# Side-chain preferences of a minibinder against DecR

The binder covered a surface of DecR, a DNA-binding transcriptional activator from Alphaproteobacteria, where a helix lies beside the exposed edge of a β-strand. The helix offered both charged and hydrophobic side chains, and the strand offered backbone groups for pairing. All structures and outcomes described here were computed, and none has been tested experimentally.

Target sequence: MSDEIVTYDDYDRAILQQMQRNSAQALEELSEAVHLSRNAVWRRVKRLQDSVLLKARVALLDAQKIGLGLTVFVSISVRSHSKDWADQFTKVIRSLPQVQAAYRTSGHQDYLIKARVRDVQAYDDLYLRLISRIELADVSASFVTEELKDTTELPLP

Starting sequence of the 90-residue binder: SKKKIKLNKEGQREVKKVIEALLRMIKAEKNRKKKQELVDILIDILLTLDVPRKDQALAIQGFVDMGFGVEVHRDLKTGKLRKIHVEIRN

A model of the two together, with the target as the first chain:
Amino acid sequence: MSDEIVTYDDYDRAILQQMQRNSAQALEELSEAVHLSRNAVWRRVKRLQDSVLLKARVALLDAQKIGLGLTVFVSISVRSHSKDWADQFTKVIRSLPQVQAAYRTSGHQDYLIKARVRDVQAYDDLYLRLISRIELADVSASFVTEELKDTTELPLP
Amino acid sequence: SKKKIKLNKEGQREVKKVIEALLRMIKAEKNRKKKQELVDILIDILLTLDVPRKDQALAIQGFVDMGFGVEVHRDLKTGKLRKIHVEIRN
């Protein structure tokens, strides 16, 4: 157990900035971009992976080009938050591949879900599957008409 | 819970035609006030008549395609459309 795994210097920062934009970049290209030897970059990447600060390398797809051009934010309220209910809710939302994110929030609503679907009909189908598997008090959907920014890149302090 | 006016099969076909016509009229209307009136009429139809879910989705898709802000609430016990907020954006 170590609480120091989040320590990173300016070279680590430059490496992570490059990798957040293109994690498939060849080691030689990354080395040139950050002005370190291949061996030095390799050691730093390994350390960042071992510390789980670099938690995954993934491909990002264009949702519109694969036919998932409609983003929906779903606000949910519930009457009660029993442990059994919360466990079931978590299982249900994790089982729905159209759900990209789910959060428990403060405020008037209890949860916020982000889904990507083809169209409004597909959202309605998702809604019916959701309410058939879990008891809810209220569900509202807001449909995204323009995506102004949606990035996985984190600003490194 | 609120009761909606039920439709027979002929009524269901006619309400679909009305929805499609209203969407065309809304899209074509240049006057903001008249556009809002048409949107309000379509919302009223969705909230007062027992419109088939497929045709509800057709109407909502139309608003989304026009770039309007849309928020939808359904009654969880009946599954019926309870509230729909539409914000015209030009």

The binder's third helix presented Arg53, Ala57, Ile60 and Gln61 to the target helix, between Val120 and Leu128. Its first strand paired, through Val70 and Val72, with target Phe143 and Ala141. The following loop placed Leu76 against target Tyr127 and residues 136 to 139, while Arg82 on the second strand reached target Asp138. Each variant was compared with the parent sequence, meaning the best design at that point.

## The first strand and third helix

The first variant combined Arg74 to Ala with Lys80 to His. Arg74, on the first strand, had formed a salt bridge with target Asp124 and rested against Tyr127, whereas Lys80 in the loop had no lasting contact. The pair was computed to be favorable and entered the parent sequence. Ala74 still touched Tyr127 and added a backbone hydrogen bond to target Val139, binder Val72 settled against Ala141, and His80 stayed free. Longer strand pairing may have outweighed the lost salt bridge, although neither swap was tested alone.

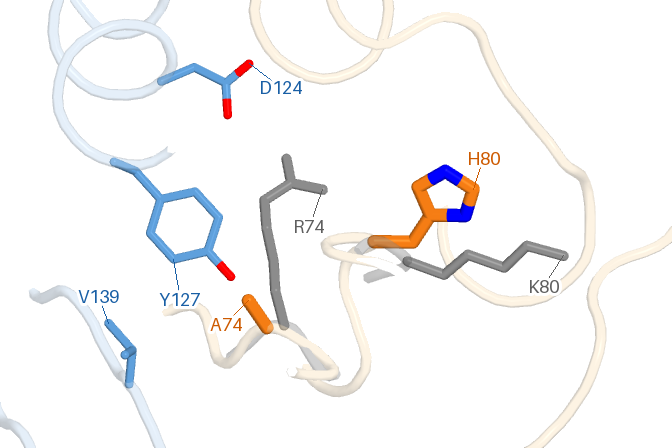
Arg74 to Ala and Lys80 to His, with old side chains in gray, new ones in orange, and target Asp124, Tyr127 and Val139 in blue. The close-ups each come from a single predicted structure, whose polar contacts are dashed; the text goes by what most predictions agree on, which may be fewer bonds.

Ala57 to His enlarged a helix residue that lay against target Val120 and Gln121. This variant was predicted to bind worse and was dropped. The histidine kept those contacts and hydrogen-bonded to target Asp124, but the backbone bond between Ala74 and Val139 disappeared, suggesting that the ring had shifted the binder.

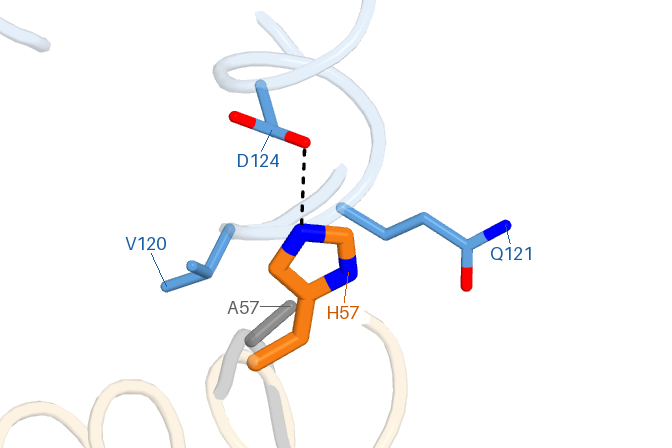
Ala57 to His beside target Val120, Gln121 and Asp124.

Lys54 to His altered a residue of the same helix that only grazed target Gln121. The swap was predicted to be neutral and was not kept. Histidine made an equally marginal contact, as might be expected at the rim of the interface.

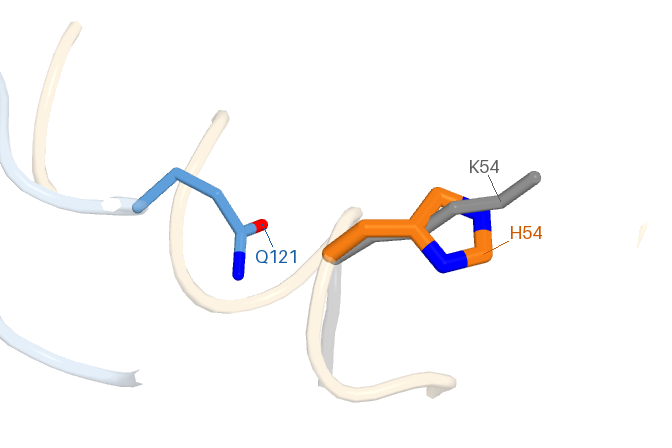
Lys54 to His near target Gln121.

## The two strands and their connecting loop

Val70 to Met was paired with Arg82 to Tyr. Val70 had met target Phe143 through both packing and a backbone bond, and Arg82 had formed a salt bridge with Asp138. The result was a predicted loss, and the parent sequence stood. Met70 preserved the valine's contacts, while Tyr82 leaned on Asp138 and hydrogen-bonded to it. Binder Leu76 reached target Ile131, and binder Lys77 came close to target Arg79. The missing charge pair or the approach of like charges could have contributed, but a cost from methionine could not be excluded.

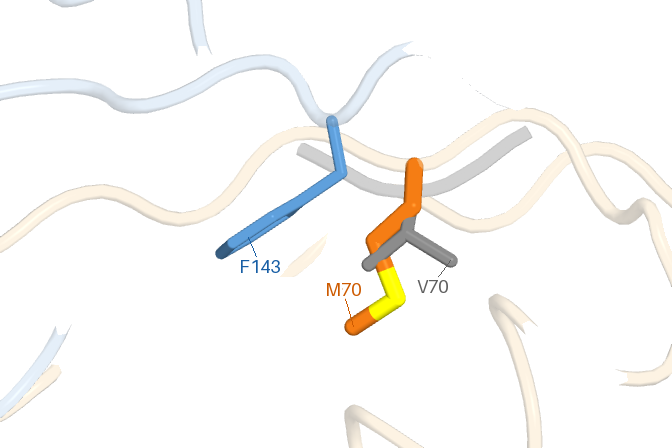
Val70 to Met beside target Phe143.

Gly79 to His added a side chain at a loop position that had scarcely reached target Tyr127. It was predicted to be beneficial and was carried forward. His79 hydrogen-bonded to Tyr127 and lay against target Ile131. Its flat, polar ring probably suited a patch where a tyrosine sits beside an aliphatic side chain.

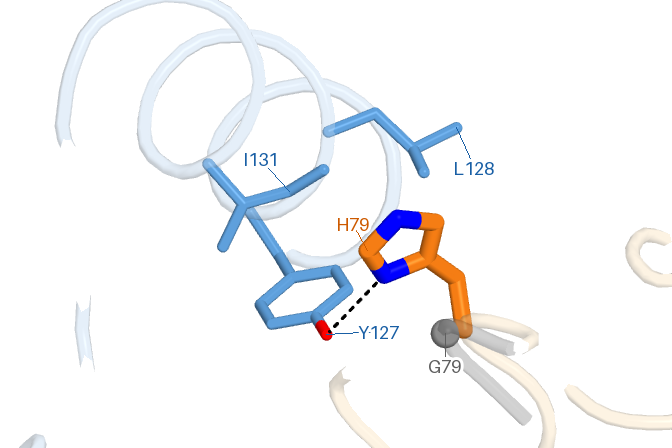
Gly79 to His with target Tyr127, Leu128 and Ile131.

## The third helix and the C-terminus

Gln61 to His replaced a residue that touched target Val120 and hydrogen-bonded to its backbone. Computed to be unfavorable, the swap was discarded. His61 retained both interactions and also touched target Asp119, so the contacts did not explain the result.

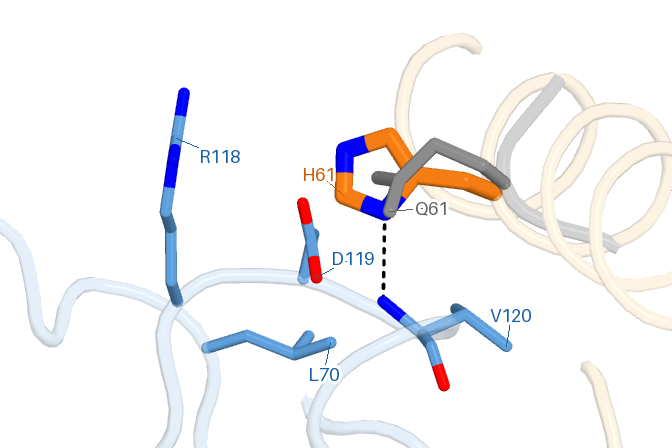
Gln61 to His among target Leu70, Arg118, Asp119 and Val120.

Gln56 to Val came with Arg89 to Pro. Gln56, in the third helix, had no persistent partner on the target, while Arg89 near the C-terminus hydrogen-bonded to target Thr145. Together they gave a predicted gain, and both joined the parent sequence. Neither new residue held a contact with DecR, but His79 now rested against Tyr127 in place of Leu76. The effect was presumably indirect and could not be assigned to either swap.

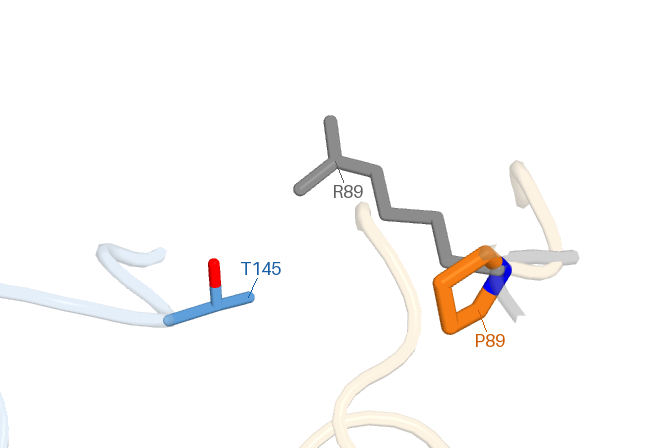
Arg89 to Pro near target Thr145.

## The loop and the residues flanking it

Arg53 to Leu and His79 to Val were introduced together. Arg53 had formed a salt bridge with target Asp124 and lain along Leu128, while His79 engaged Tyr127 and Ile131. The combination was predicted to be severely damaging and was rejected. Leu53 hardly reached Asp124, and Val79 touched Leu128 instead of the histidine's partners. The backbones of binder Ala74 and Asp75 bonded to Tyr127, and the pairing with Val139 was lost. Removing polar contacts at both sites probably unseated this region.

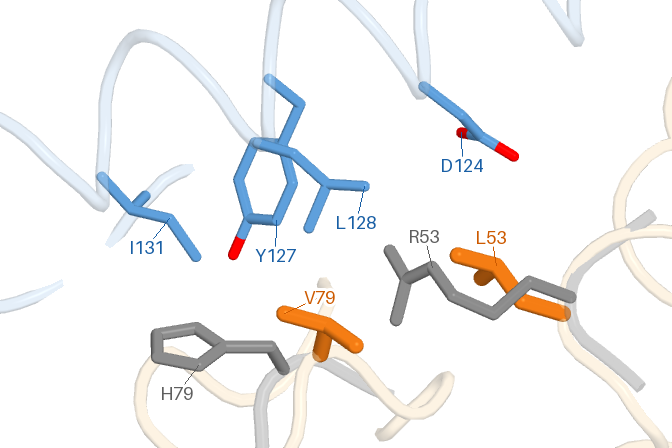
Arg53 to Leu and His79 to Val with target Asp124, Tyr127, Leu128 and Ile131.

Another variant joined Arg53 to Lys with Leu76 to Tyr, changing the partner of Asp124 and the loop residue covering target Leu136 to Val139. A large predicted loss followed, and neither swap was retained. Despite its charge, Lys53 only brushed Asp124. Tyr76 shifted toward target Ile131, Ile134, Glu135 and Leu136, bonding to the backbones of both isoleucines. Arginine's reach and forked head may be needed for the salt bridge, though the bulky tyrosine could also have been responsible.

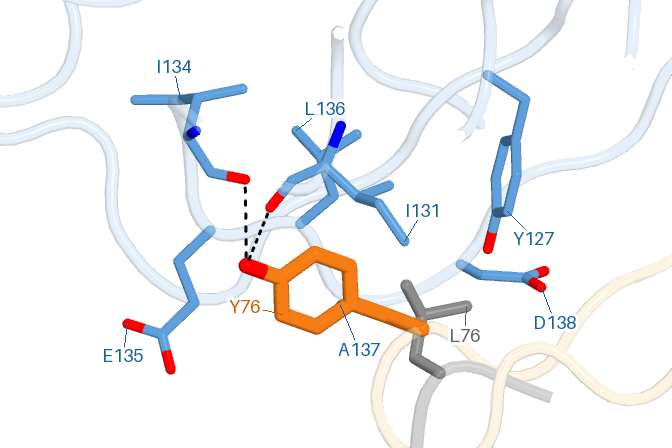
Leu76 to Tyr with target Tyr127, Ile131 and Ile134 through Asp138.

Ala57 to Ser, facing target Val120 and Gln121, was combined with Leu76 to Ile, facing residues 136 to 139. These swaps were predicted to be tolerated, without benefit, and were not adopted. Ser57 kept the alanine's contacts, consistent with room for a small side chain, whereas Ile76 touched only Leu136 and Ala137.

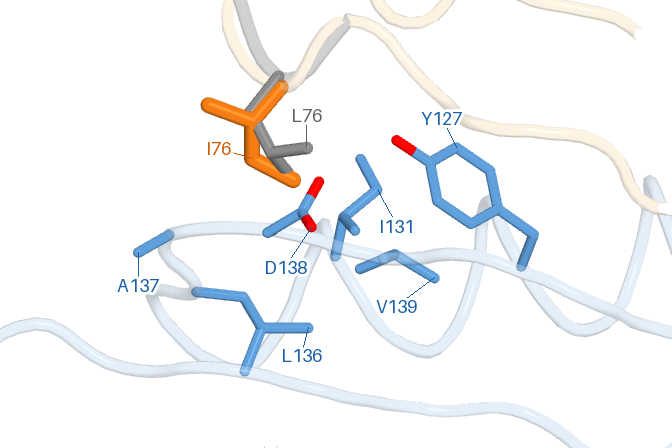
Leu76 to Ile with target Tyr127, Ile131 and Leu136 through Val139.

Leu76 to Met, over the same patch, accompanied Glu71 to His, at a first-strand position that had skimmed target Ser140, Ala141 and Ser142. Predicted binding was essentially unchanged, so the parent sequence remained. His71 hydrogen-bonded to both serines and the Ala141 backbone, and Met76 covered Leu136, Asp138 and Val139. The added bonds may have done little more than replace bonds to water.

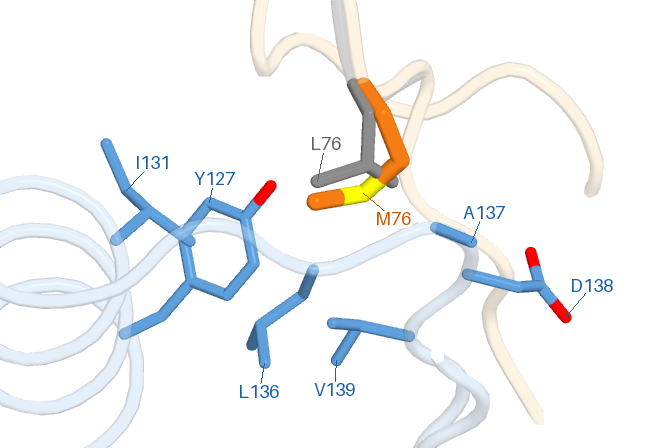
Leu76 to Met with target Tyr127, Ile131 and Leu136 through Val139.

His79 to Gly removed the ring lying against target Tyr127 and Ile131. The reversion was predicted to be deleterious, and histidine stayed. Gly79 had no stable contact, and the return of Leu76 to Tyr127 apparently did not compensate, which supported a direct role for the ring.

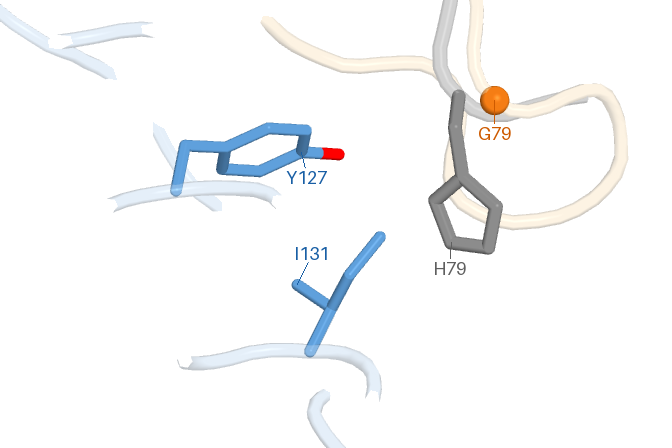
His79 to Gly beside target Tyr127 and Ile131.

His79 to Gly was then combined with Ala74 to Lys, at the position that touched Tyr127 and paired with Val139. This variant was predicted to bind worse and was set aside. Lys74 formed a salt bridge with Asp124 and both touched and bonded to Tyr127, but lost the Val139 pairing. Gly79 was again unengaged, and Leu76 left Asp138. Since the glycine was unfavorable alone, the comparison showed only that lysine failed to rescue it.

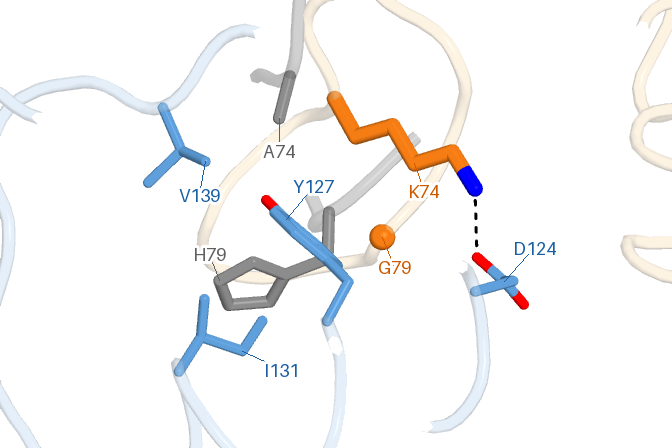
Ala74 to Lys and His79 to Gly with target Asp124, Tyr127, Ile131 and Val139.

## The surface around target Val120 and Gln121

Ile60 to Arg was made alongside Glu71 to Ser. Ile60 had spanned target Val120 and Phe143, while Glu71 lay loosely by the target strand. The pair was computed to be strongly unfavorable and was not kept. Arg60 held only Val120, Ala57 lost that residue, and Val72 no longer rested on Ala141 or Phe143. New contacts from Ser71 to Ser142, Leu76 to Tyr127 and His79 to Leu128 did not make up the difference. A charge within the hydrophobic cluster was the likelier cause, although it was not tested separately.

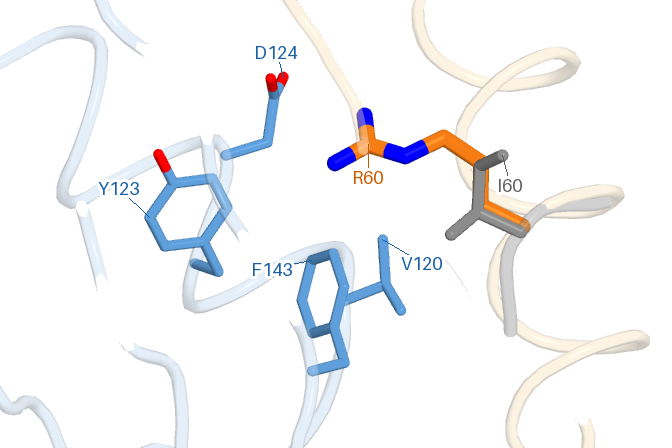
Ile60 to Arg among target Val120, Tyr123, Asp124 and Phe143.

Gln61 to Met and Arg82 to Gly changed the residues that bonded to the target's Val120 backbone and Asp138 side chain, respectively. Binding was predicted to be much worse, leaving the parent sequence in place. Met61 touched Asp119 and Val120 without a hydrogen bond, Gly82 made no lasting contact, and His79 yielded Tyr127 to Leu76. The combined loss of polar anchors plausibly explained the decline.

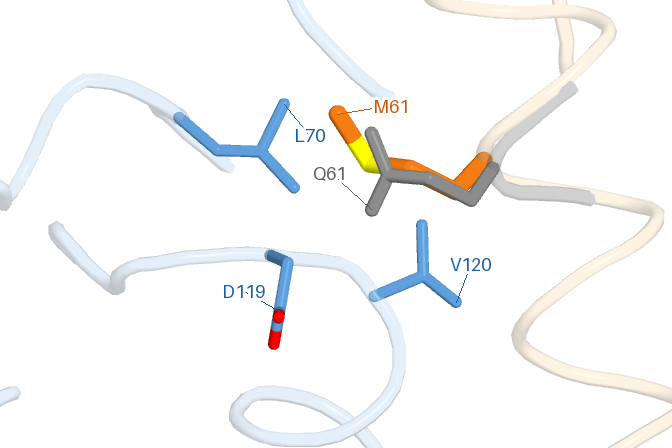
Gln61 to Met with target Leu70, Asp119 and Val120.

Lys54 to His, at the fringe of target Gln121, was tried again on the updated parent sequence. It was once more predicted to be neutral and was left out. Like lysine, histidine seemed too peripheral to matter.

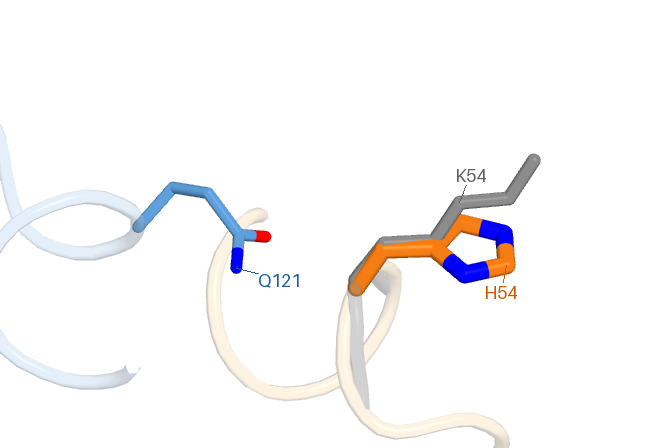
Lys54 to His beside target Gln121.

## The interface as a whole

The best design carried Gln56 to Val, Arg74 to Ala, Gly79 to His, Lys80 to His and Arg89 to Pro. It was predicted to bind far better than the starting design, with a confidently modelled interface.

Final sequence: SKKKIKLNKEGQREVKKVIEALLRMIKAEKNRKKKQELVDILIDILLTLDVPRKDVALAIQGFVDMGFGVEVHADLKTHHLRKIHVEIPN

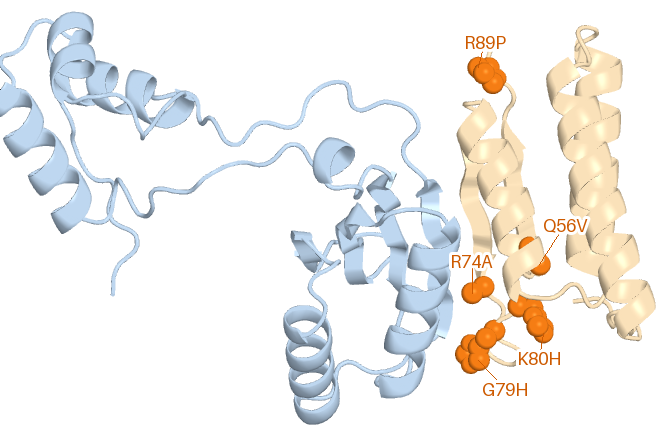
The final complex, with the target in pale blue, the binder in pale orange and side chains that differ from the start as orange spheres.

The predictions favored a hydrophobic center, with binder Ile60, Val64, Val70 and Val72 around target Phe143, and backbone pairing that continued through Ala74 to target Val139. Around this center they favored Arg53 opposite target Asp124, Arg82 opposite Asp138, Gln61 at the Val120 backbone, and His79 against Tyr127 and Ile131. Single swaps supported the glutamine and histidine, whereas the case for the arginines and Ile60 rested on paired swaps.

Binder position 57 suited a small residue, position 76 accepted leucine, isoleucine or methionine, and position 54 was indifferent to lysine or histidine. The models argued against bulk at 57, charge at 60, glycine at 79 and giving up the salt bridges at 53 and 82. Added hydrogen bonds did not reliably improve predicted binding, particularly when existing strand pairing or packing was lost.